A surface made mostly of loops poses an awkward chemical problem: its nonpolar side chains lie among charges and exposed backbone groups, and a binder must cover the former without leaving the latter short of partners. The site considered here, on the tRNA threonylcarbamoyladenosine biosynthesis protein TsaE from Actinomycetota, was such a surface.

Target sequence: MQLLSSSPEETEAIAGRIARELRVGDVVTVSGELGAGKTTFVRGACRELGVTAPVTSPTYTIGHRYEGEPDVSHLDLYRFTGVSPAEWGDLEPYFENAIVFVEWPEAAGSGLPAVRLQVRLDHSDPGRADEGRRSIRLDGADAALVERLGRADPGVRHRDRPGDERARR

The starting design was a helical minibinder of 74 residues: MSEVERKEREIASLLAQAAEGIAYTDRLEERLKRAGGEEARRIFRDLQREYPRVIALKVEAHALADEVRALLAQ

Folding the sequences together gives this model.
């Protein structure tokens, strides 16, 4: 499934609608290049889940745990190597009794728990990264989620676009 | 040197290169905080090139680790 976002605010709104379908124990991977809007997506999801603390990228830790309904863990694995049991032990608490969002999931190889949903953000036009437009691809979305997202946001459709603005990748 | 030992050395080498790349991207991000205009755009392009390179090193290391686990299970 693919969605379009024309602003950070729309990315957050899409993330919030996705978050309504998540439950404790769900793991969501959030991938994409630098600047693609991964933390913006997580912030929108966290807001829907009742998180009131500021949501920012972790700087020198591998993650944050936020109080919410339910609690939310936000991991950034860019600096994670996965070579020592101590590193994996540091991750383990973040998966307990929470919805978990994982940025840079590629860095963990096959070591993550079963992933409920894979989210990939890309710039809609690779040459215009600063215009705020994003493609949001969902893998593992069930039919109920797809239907809900397709009905709730007319902006997720490619309507009324002049020319080749739909060309991408 | 055994096949397992050779692969483990390669894994360590890939992860060492990834660590060097992480240190480099950290330095670029610190510079970006203070940069403006043309310099900031140049730094951002460098970051966009280096992030996927670091990730690819880790992905390769994990693939080799999977091979080692398979060999040890035989």
């Amino acid at each position: 499934m693919q969605l379009l976002s024309s602003s950070p605010e729309e990315t957050e709104a899409i993330a919030g609608r996705i978050a309504r379908e998540l439950r404790v124990g769900d793991v969501v991977t959030v991938s994409g290049e630098l600047g693609a809007g991964k933390t913006t997506f997580v912030r929108g999801a966290c807001r829907e889940l009742g998180v009131t603390a500021p949501v920012t990228s972790p700087t020198y830790t591998i993650g944050h745990r936020y109080e919410g309904e339910p609690d939310v863990s936000h991991l950034d694995l860019y600096r994670f190597t996965g070579v020592s049991p101590a590193e994996w032990g540091d991750l383990e608490p973040y998966f307990e009794n929470a919805i978990v969002f994982v940025e840079w999931p590629e860095a963990a190889g096959s070591g993550l728990p079963a992933v409920r949903l894979q989210v990939r953000l890309d710039h809609s036009d690779p040459g215009r990264a600063d215009e705020g437009r994003r493609s949001i691809r969902l893998d593992g979305a069930d039919a109920a989620l797809v239907e809900r997202l397709g009905r709730a946001d007319p902006g997720v459709r490619h309507r009324d676009r002049p020319g080749d603005e739909r060309a991408r990748r | 040197m055994s096949e397992v030992e050779r692969k483990e050395r390669e894994i360590a080498s890939l992860l060492a290169q990834a660590a060097e790349g992480i240190a480099y991207t950290d330095r670029l991000e610190e510079r970006l905080k203070r940069a403006g205009g043309e310099e900031a755009r140049r730094i951002f392009r460098d970051l966009q090139r280096e992030y996927p390179r670091v990730i690819a090193l880790k992905v390769e290391a994990h693939a080799l680790a999977d091979e080692v686990r398979a060999l040890l299970a035989q």

All structures and outcomes were computed rather than measured, with each effect reflecting how a predicted interface was rated.

At the start, the binder's first helix laid L15 against target V83 and I22 against target Y78 and R79, while T25 hydrogen-bonded to that tyrosine and D26 formed a salt bridge with that arginine. Its second helix ran from target L34 past Y78 and W104 to the loop around A107. Each step made substitutions in the baseline, meaning the best binder so far.

The first step changed I to F at position 22 and V to I at position 54, and the modelled interface deteriorated sharply. Binder I22 and V54 had met target Y78 from different helices, and the variant could no longer be placed with confidence. Enlarging both may have crowded the tyrosine, though neither substitution could be blamed alone.

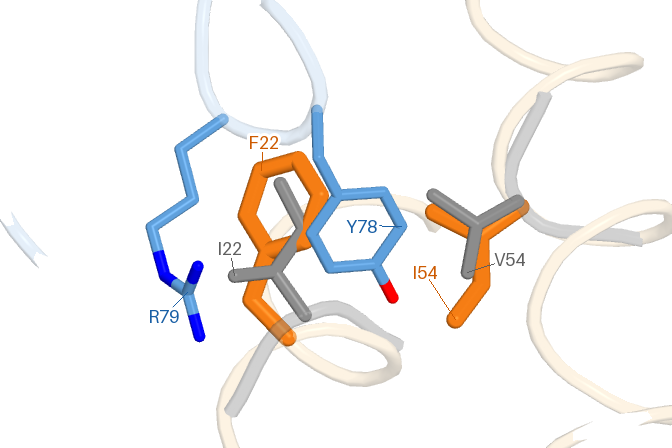
I to F at position 22 and V to I at position 54 beside target Y78 and R79, with old side chains gray, new ones orange and target residues blue. Only one of the repeated predictions is pictured each time, with dashes for its possible hydrogen bonds; the description keeps to bonds found in a majority of the models.

With I to K at position 55 and R to K at position 69, the modelled interface deteriorated severely. Binder I55 had rested against target Y78, W104 and E106, whereas R69 had only grazed target S110. No reliable binding arrangement emerged. The likelier cause was position 55, where a charged amine would be costly to bury against aromatic rings.

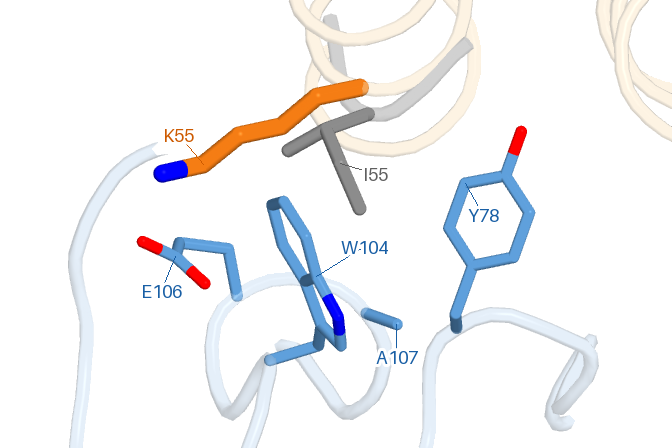
I to K at position 55, overlaid on the earlier pose, with target Y78, W104, E106 and A107.

Changing I to L at position 22 and E to R at position 29 improved the modelled interface. Binder L22 kept contact with target R79 but not Y78, and binder K58 lost its packing against target A107. However, where E29 had lacked a consistent partner, R29 reached from the first helix to lie against target T59 and hydrogen-bond to it. That added reach plausibly outweighed the losses. Both substitutions entered the baseline.

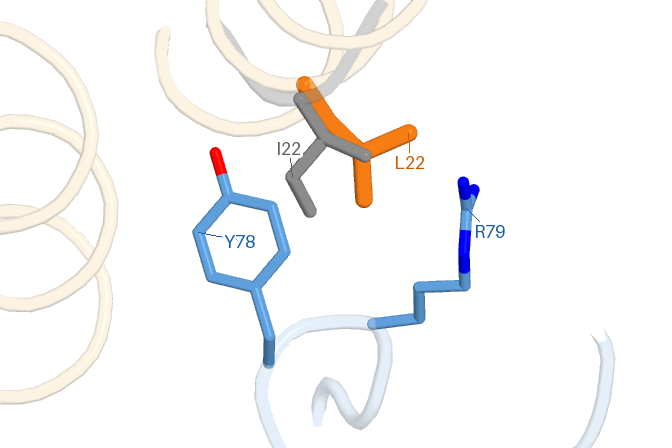
I to L at position 22, with target Y78 and R79.

Next came V to L at position 54 and D to I at position 66, and the modelled interface deteriorated. Binder L54 still met target Y78, while position 66 gave up a faint touch on target S110. The first helix gained packing, but on the second, I55 left target Y78 and H62 lost target T81 and G109. The longer leucine may have tilted the binder toward its first helix.

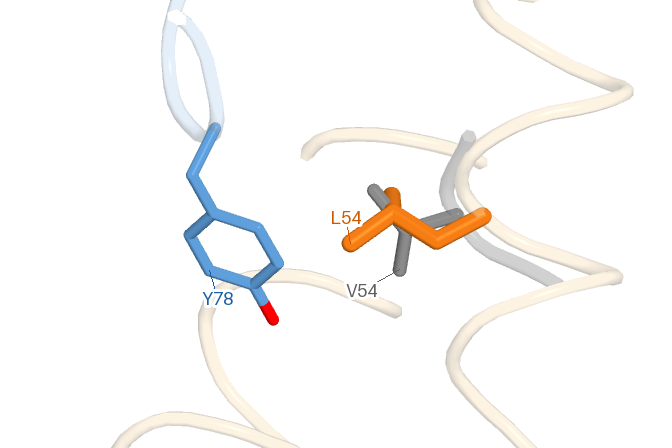
V to L at position 54, with target Y78.

Substituting Y to T at position 51 and I to L at position 55 caused a large deterioration. Binder Y51 had spanned target L34, Y78 and W104, but the short threonine reached only the two aromatics. Binder L55 also kept those rings while losing target E106. The second helix thus seemed to cover the site less fully, and renewed contact between binder L22 and target Y78 did not compensate.

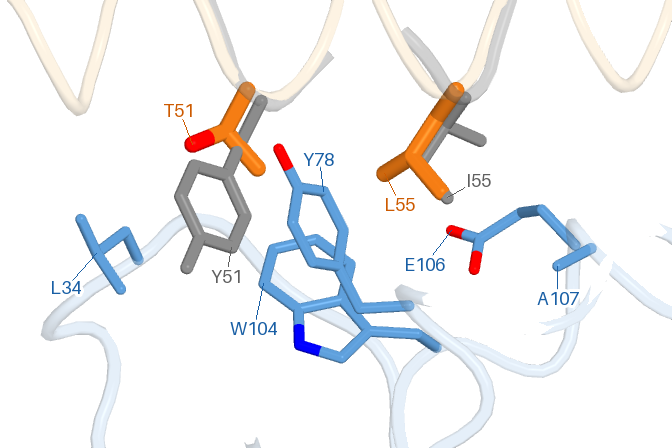
Y to T at position 51 and I to L at position 55, with target L34, Y78, W104, E106 and A107.

After R to I at position 29 and Q to M at position 48, the modelled interface deteriorated markedly. Binder I29 lost the hydrogen bond to target T59 and merely brushed Y60. Binder Q48 had hydrogen-bonded to the backbone of target L34, whereas methionine simply lay against E33 and L34. Both substitutions removed a polar interaction, and either could have been responsible.

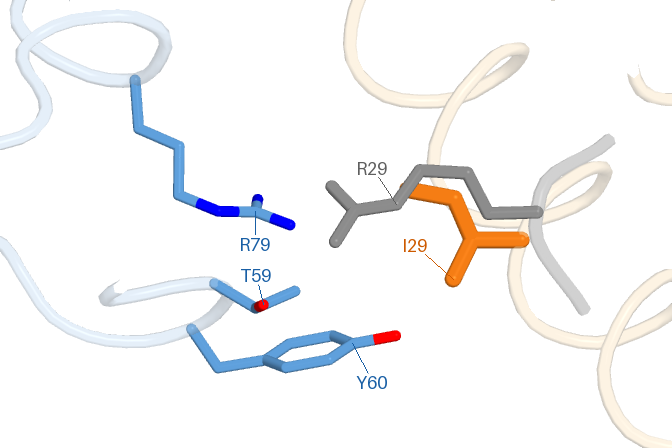
R to I at position 29, with target T59, Y60 and R79.

Pairing R to K at position 29 with Y to M at position 51 left the modelled interface essentially unchanged, and the baseline was retained. Binder M51 covered target L34, Y78 and W104 as tyrosine had, suggesting that nonpolar reach mattered more there than a ring. Binder K29 kept the positive charge but lost target T59, so that particular hydrogen bond appeared dispensable.

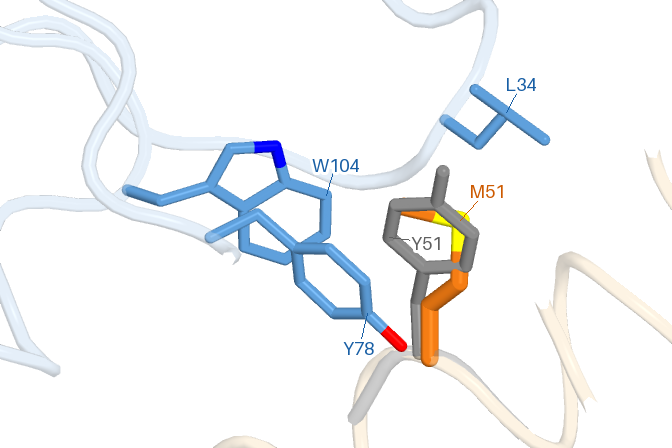
Y to M at position 51, with target L34, Y78 and W104.

The following step made S to A at position 13 and H to R at position 62, and the modelled interface improved. Neither residue at position 13 had a stable target partner. Binder H62 had hydrogen-bonded to the backbone of target T81 and A107; R62 bonded to that of A107 and A108 and lay against G82. Binder L15 and K58 also gained packing against target T81, and binder A65 against V83. Arginine's long, donor-rich side chain probably suited the loop's carbonyls, although alanine may have helped by favoring the helix. Both substitutions were carried forward.

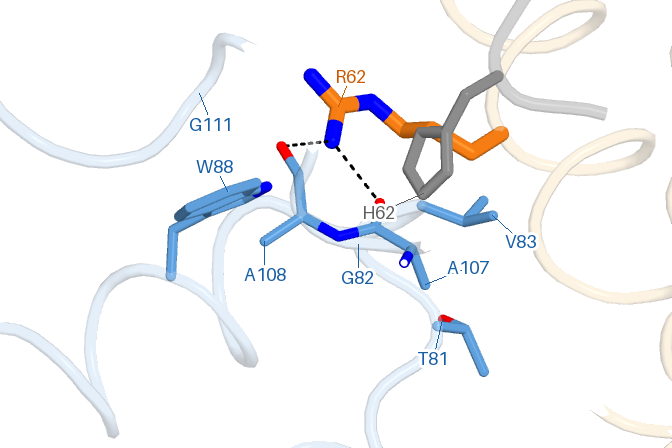
H to R at position 62, with target residues including T81, G82, V83, A107 and A108.

With R to Q at position 41 and K to V at position 58, the modelled interface deteriorated drastically. Binder R41 had made no lasting contact, but K58 had hydrogen-bonded to the backbone of target Y78 and F80. A valine side chain has neither the length nor a donor for that role, which may explain why the binder's placement became uncertain.

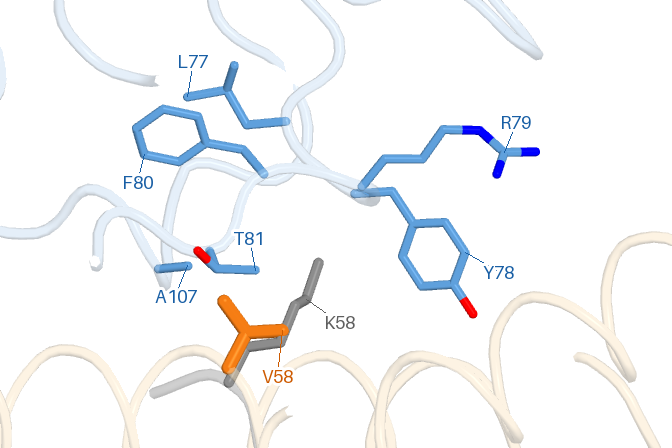
K to V at position 58, overlaid on the earlier pose, with target L77 through T81 and A107.

A large deterioration followed L to V at position 22 and I to F at position 55.

Binder V22 kept target Y78 and R79, and F55 added target A107 to the isoleucine's partners. Binder R62 gained a backbone hydrogen bond, but Q48 lost its bond to target L34, K58 left target T81, and V59 left target E106. The bulky ring may have won its extra contact by displacing its neighbors.

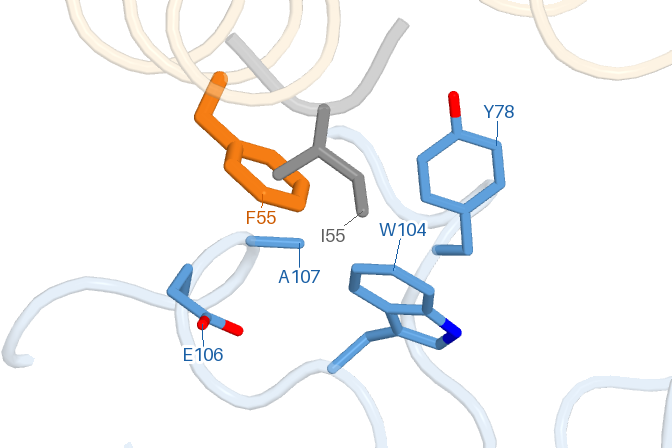
I to F at position 55, with target Y78, W104, E106 and A107.

When L to F at position 22 was combined with E to M at position 30, the modelled interface deteriorated. Binder F22 retained target Y78 and R79, while M30 could not keep glutamate's hydrogen bond to target Y60. Binder K58 exchanged target T81 for L77 and A107. Awkward bulk at position 22 was one possibility, but the contacts did not settle the cause.

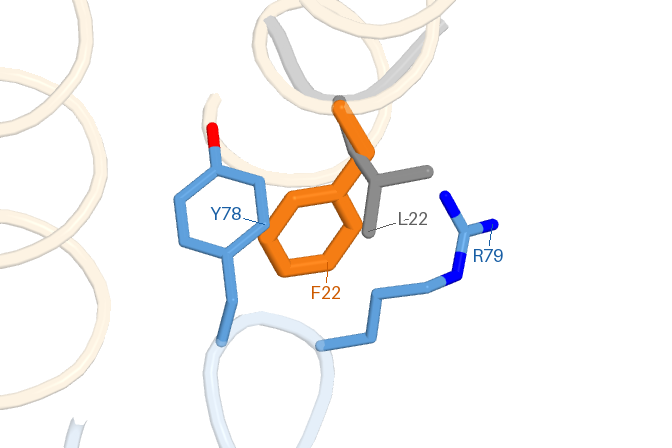
L to F at position 22, with target Y78 and R79.

Introducing L to E at position 15 and I to A at position 55 made the modelled interface deteriorate steeply. Binder L15 had covered target T81 and V83, and I55 had filled the space by target Y78, W104 and E106. The variant had no dependable pose, perhaps because it put a charge on one nonpolar patch and left a cavity at another.

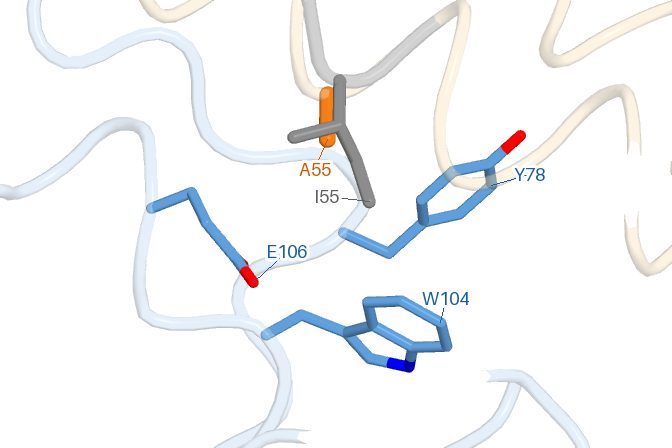
I to A at position 55, overlaid on the earlier pose, with target Y78, W104 and E106.

Another step changed F to R at position 44 and R to N at position 62, and the modelled interface deteriorated greatly. Binder R44 abandoned the contact that phenylalanine had made with target L34. Binder N62 still hydrogen-bonded to the backbone of target A107 but lost A108 and G82, as though too short to bridge the two loops.

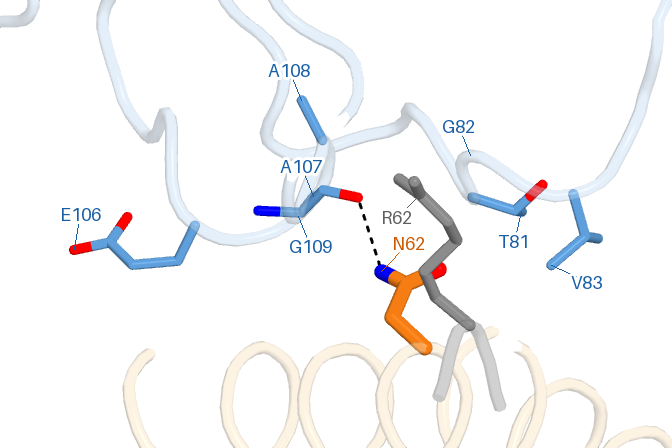
R to N at position 62, with target T81 through V83 and E106 through G109.

With L to I at position 22 and L to Q at position 47, the modelled interface improved. The restored binder I22 met target Y78 and R79, and Q47 met target L34, just as the leucines had. Binder K58 added a hydrogen bond to the backbone of target L77 while leaving T81, and binder I55 lost target Y78. A better-seated lysine may have helped, but the contacts offered no clear explanation. Both substitutions joined the baseline.

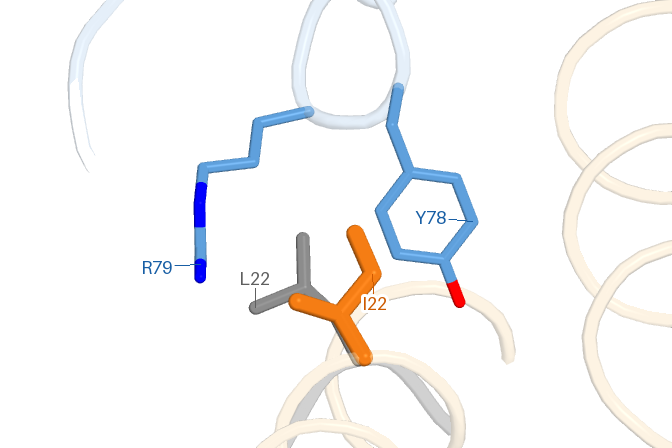
L to I at position 22, with target Y78 and R79.

Changing R to F at position 29 and R to H at position 62 brought a severe deterioration. In this baseline, binder R29 hydrogen-bonded to target Y60, despite lying near the like charge of R79; phenylalanine could only lean on Y60. Binder H62 packed along target A107 to G109 but lost the A108 hydrogen bond and the G82 contact, and binder K58 lost its bond to target L77. Added packing apparently could not replace these interactions.

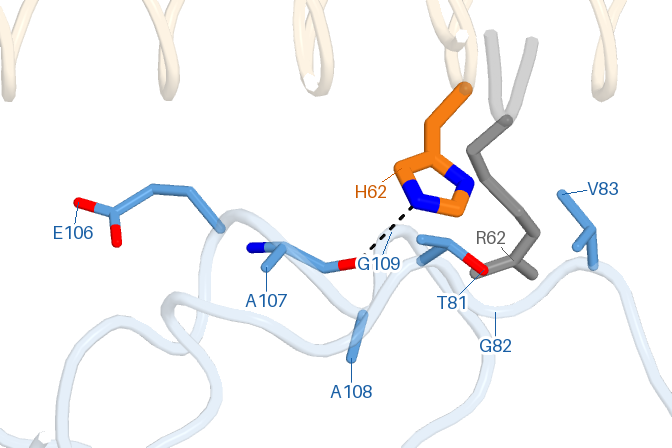
R to H at position 62, with target T81 through V83 and E106 through G109.

After Q to K at position 47 and K to E at position 58, the modelled interface deteriorated sharply. Binder Q47 had touched target L34, and K58 had bonded to the backbone of target L77, Y78 and F80. The prediction no longer settled on a trustworthy complex. Glutamate would be expected to repel the carbonyl oxygens that lysine had satisfied, although the new charge at position 47 may have contributed.

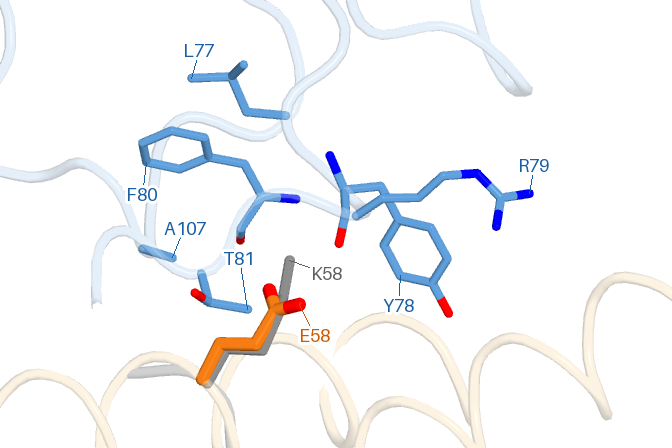
K to E at position 58, overlaid on the earlier pose, with target L77 through T81 and A107.

Substituting E to S at position 30 and F to N at position 44 left the modelled interface about level, so the baseline stood. Binder position 30 lost its hydrogen bond to target Y60, and position 44 its packing against target L34 and G35. Both interactions therefore seemed expendable, which hinted that the earlier setbacks involving these positions owed more to the accompanying substitutions at 22 and 62.

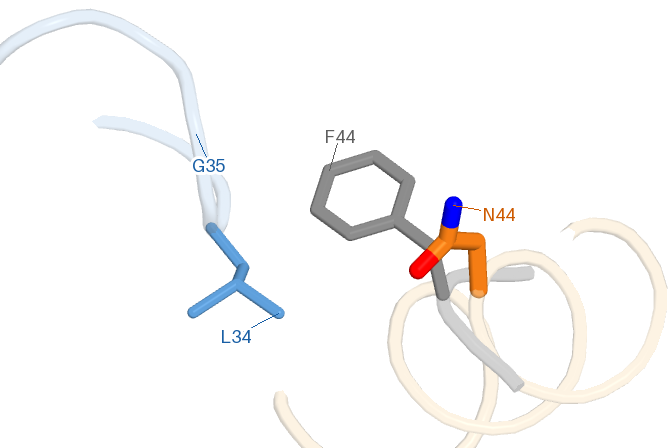
F to N at position 44, with target L34 and G35.

The best design overall carried S to A at position 13, E to R at position 29, L to Q at position 47 and H to R at position 62, with position 22 back at isoleucine. Its modelled interface was confidently predicted and greatly improved over the start.

Final sequence: MSEVERKEREIAALLAQAAEGIAYTDRLRERLKRAGGEEARRIFRDQQREYPRVIALKVEARALADEVRALLAQ

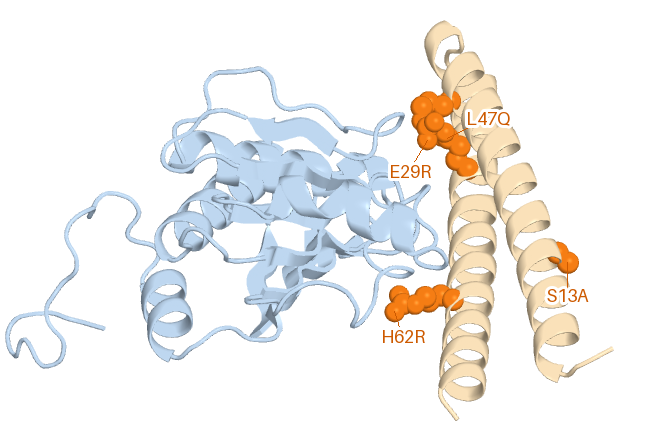
The whole final complex, with the target pale blue, the binder pale orange and side chains that differ from the start as orange spheres.

Since substitutions came in pairs, the lessons for single positions remained inferences. The predictions favored a closely fitted nonpolar center around target Y78 and W104: isoleucine or leucine at binder position 22, valine at 54, isoleucine at 55, and tyrosine or methionine at 51 to extend to target L34. Alongside it, binder L15 covered target T81 and V83, while T25 and D26, never varied, supplied polar partners for target Y78 and R79. Around that center, the predictions favored long, positively charged hydrogen-bond donors on the binder: lysine at 58 for the backbone of target L77, Y78 and F80, arginine at 62 for that of A107 and A108, and arginine or lysine at 29. Binder positions 30, 44 and 47 tolerated neutral polar residues. The changes to avoid, on these predictions, were extra bulk at 22 or 54, a short side chain at 51, charge at 15, altered size, shape or charge at 55, nonpolar residues at 29, shorter donors at 62, and loss of the lysine at 58.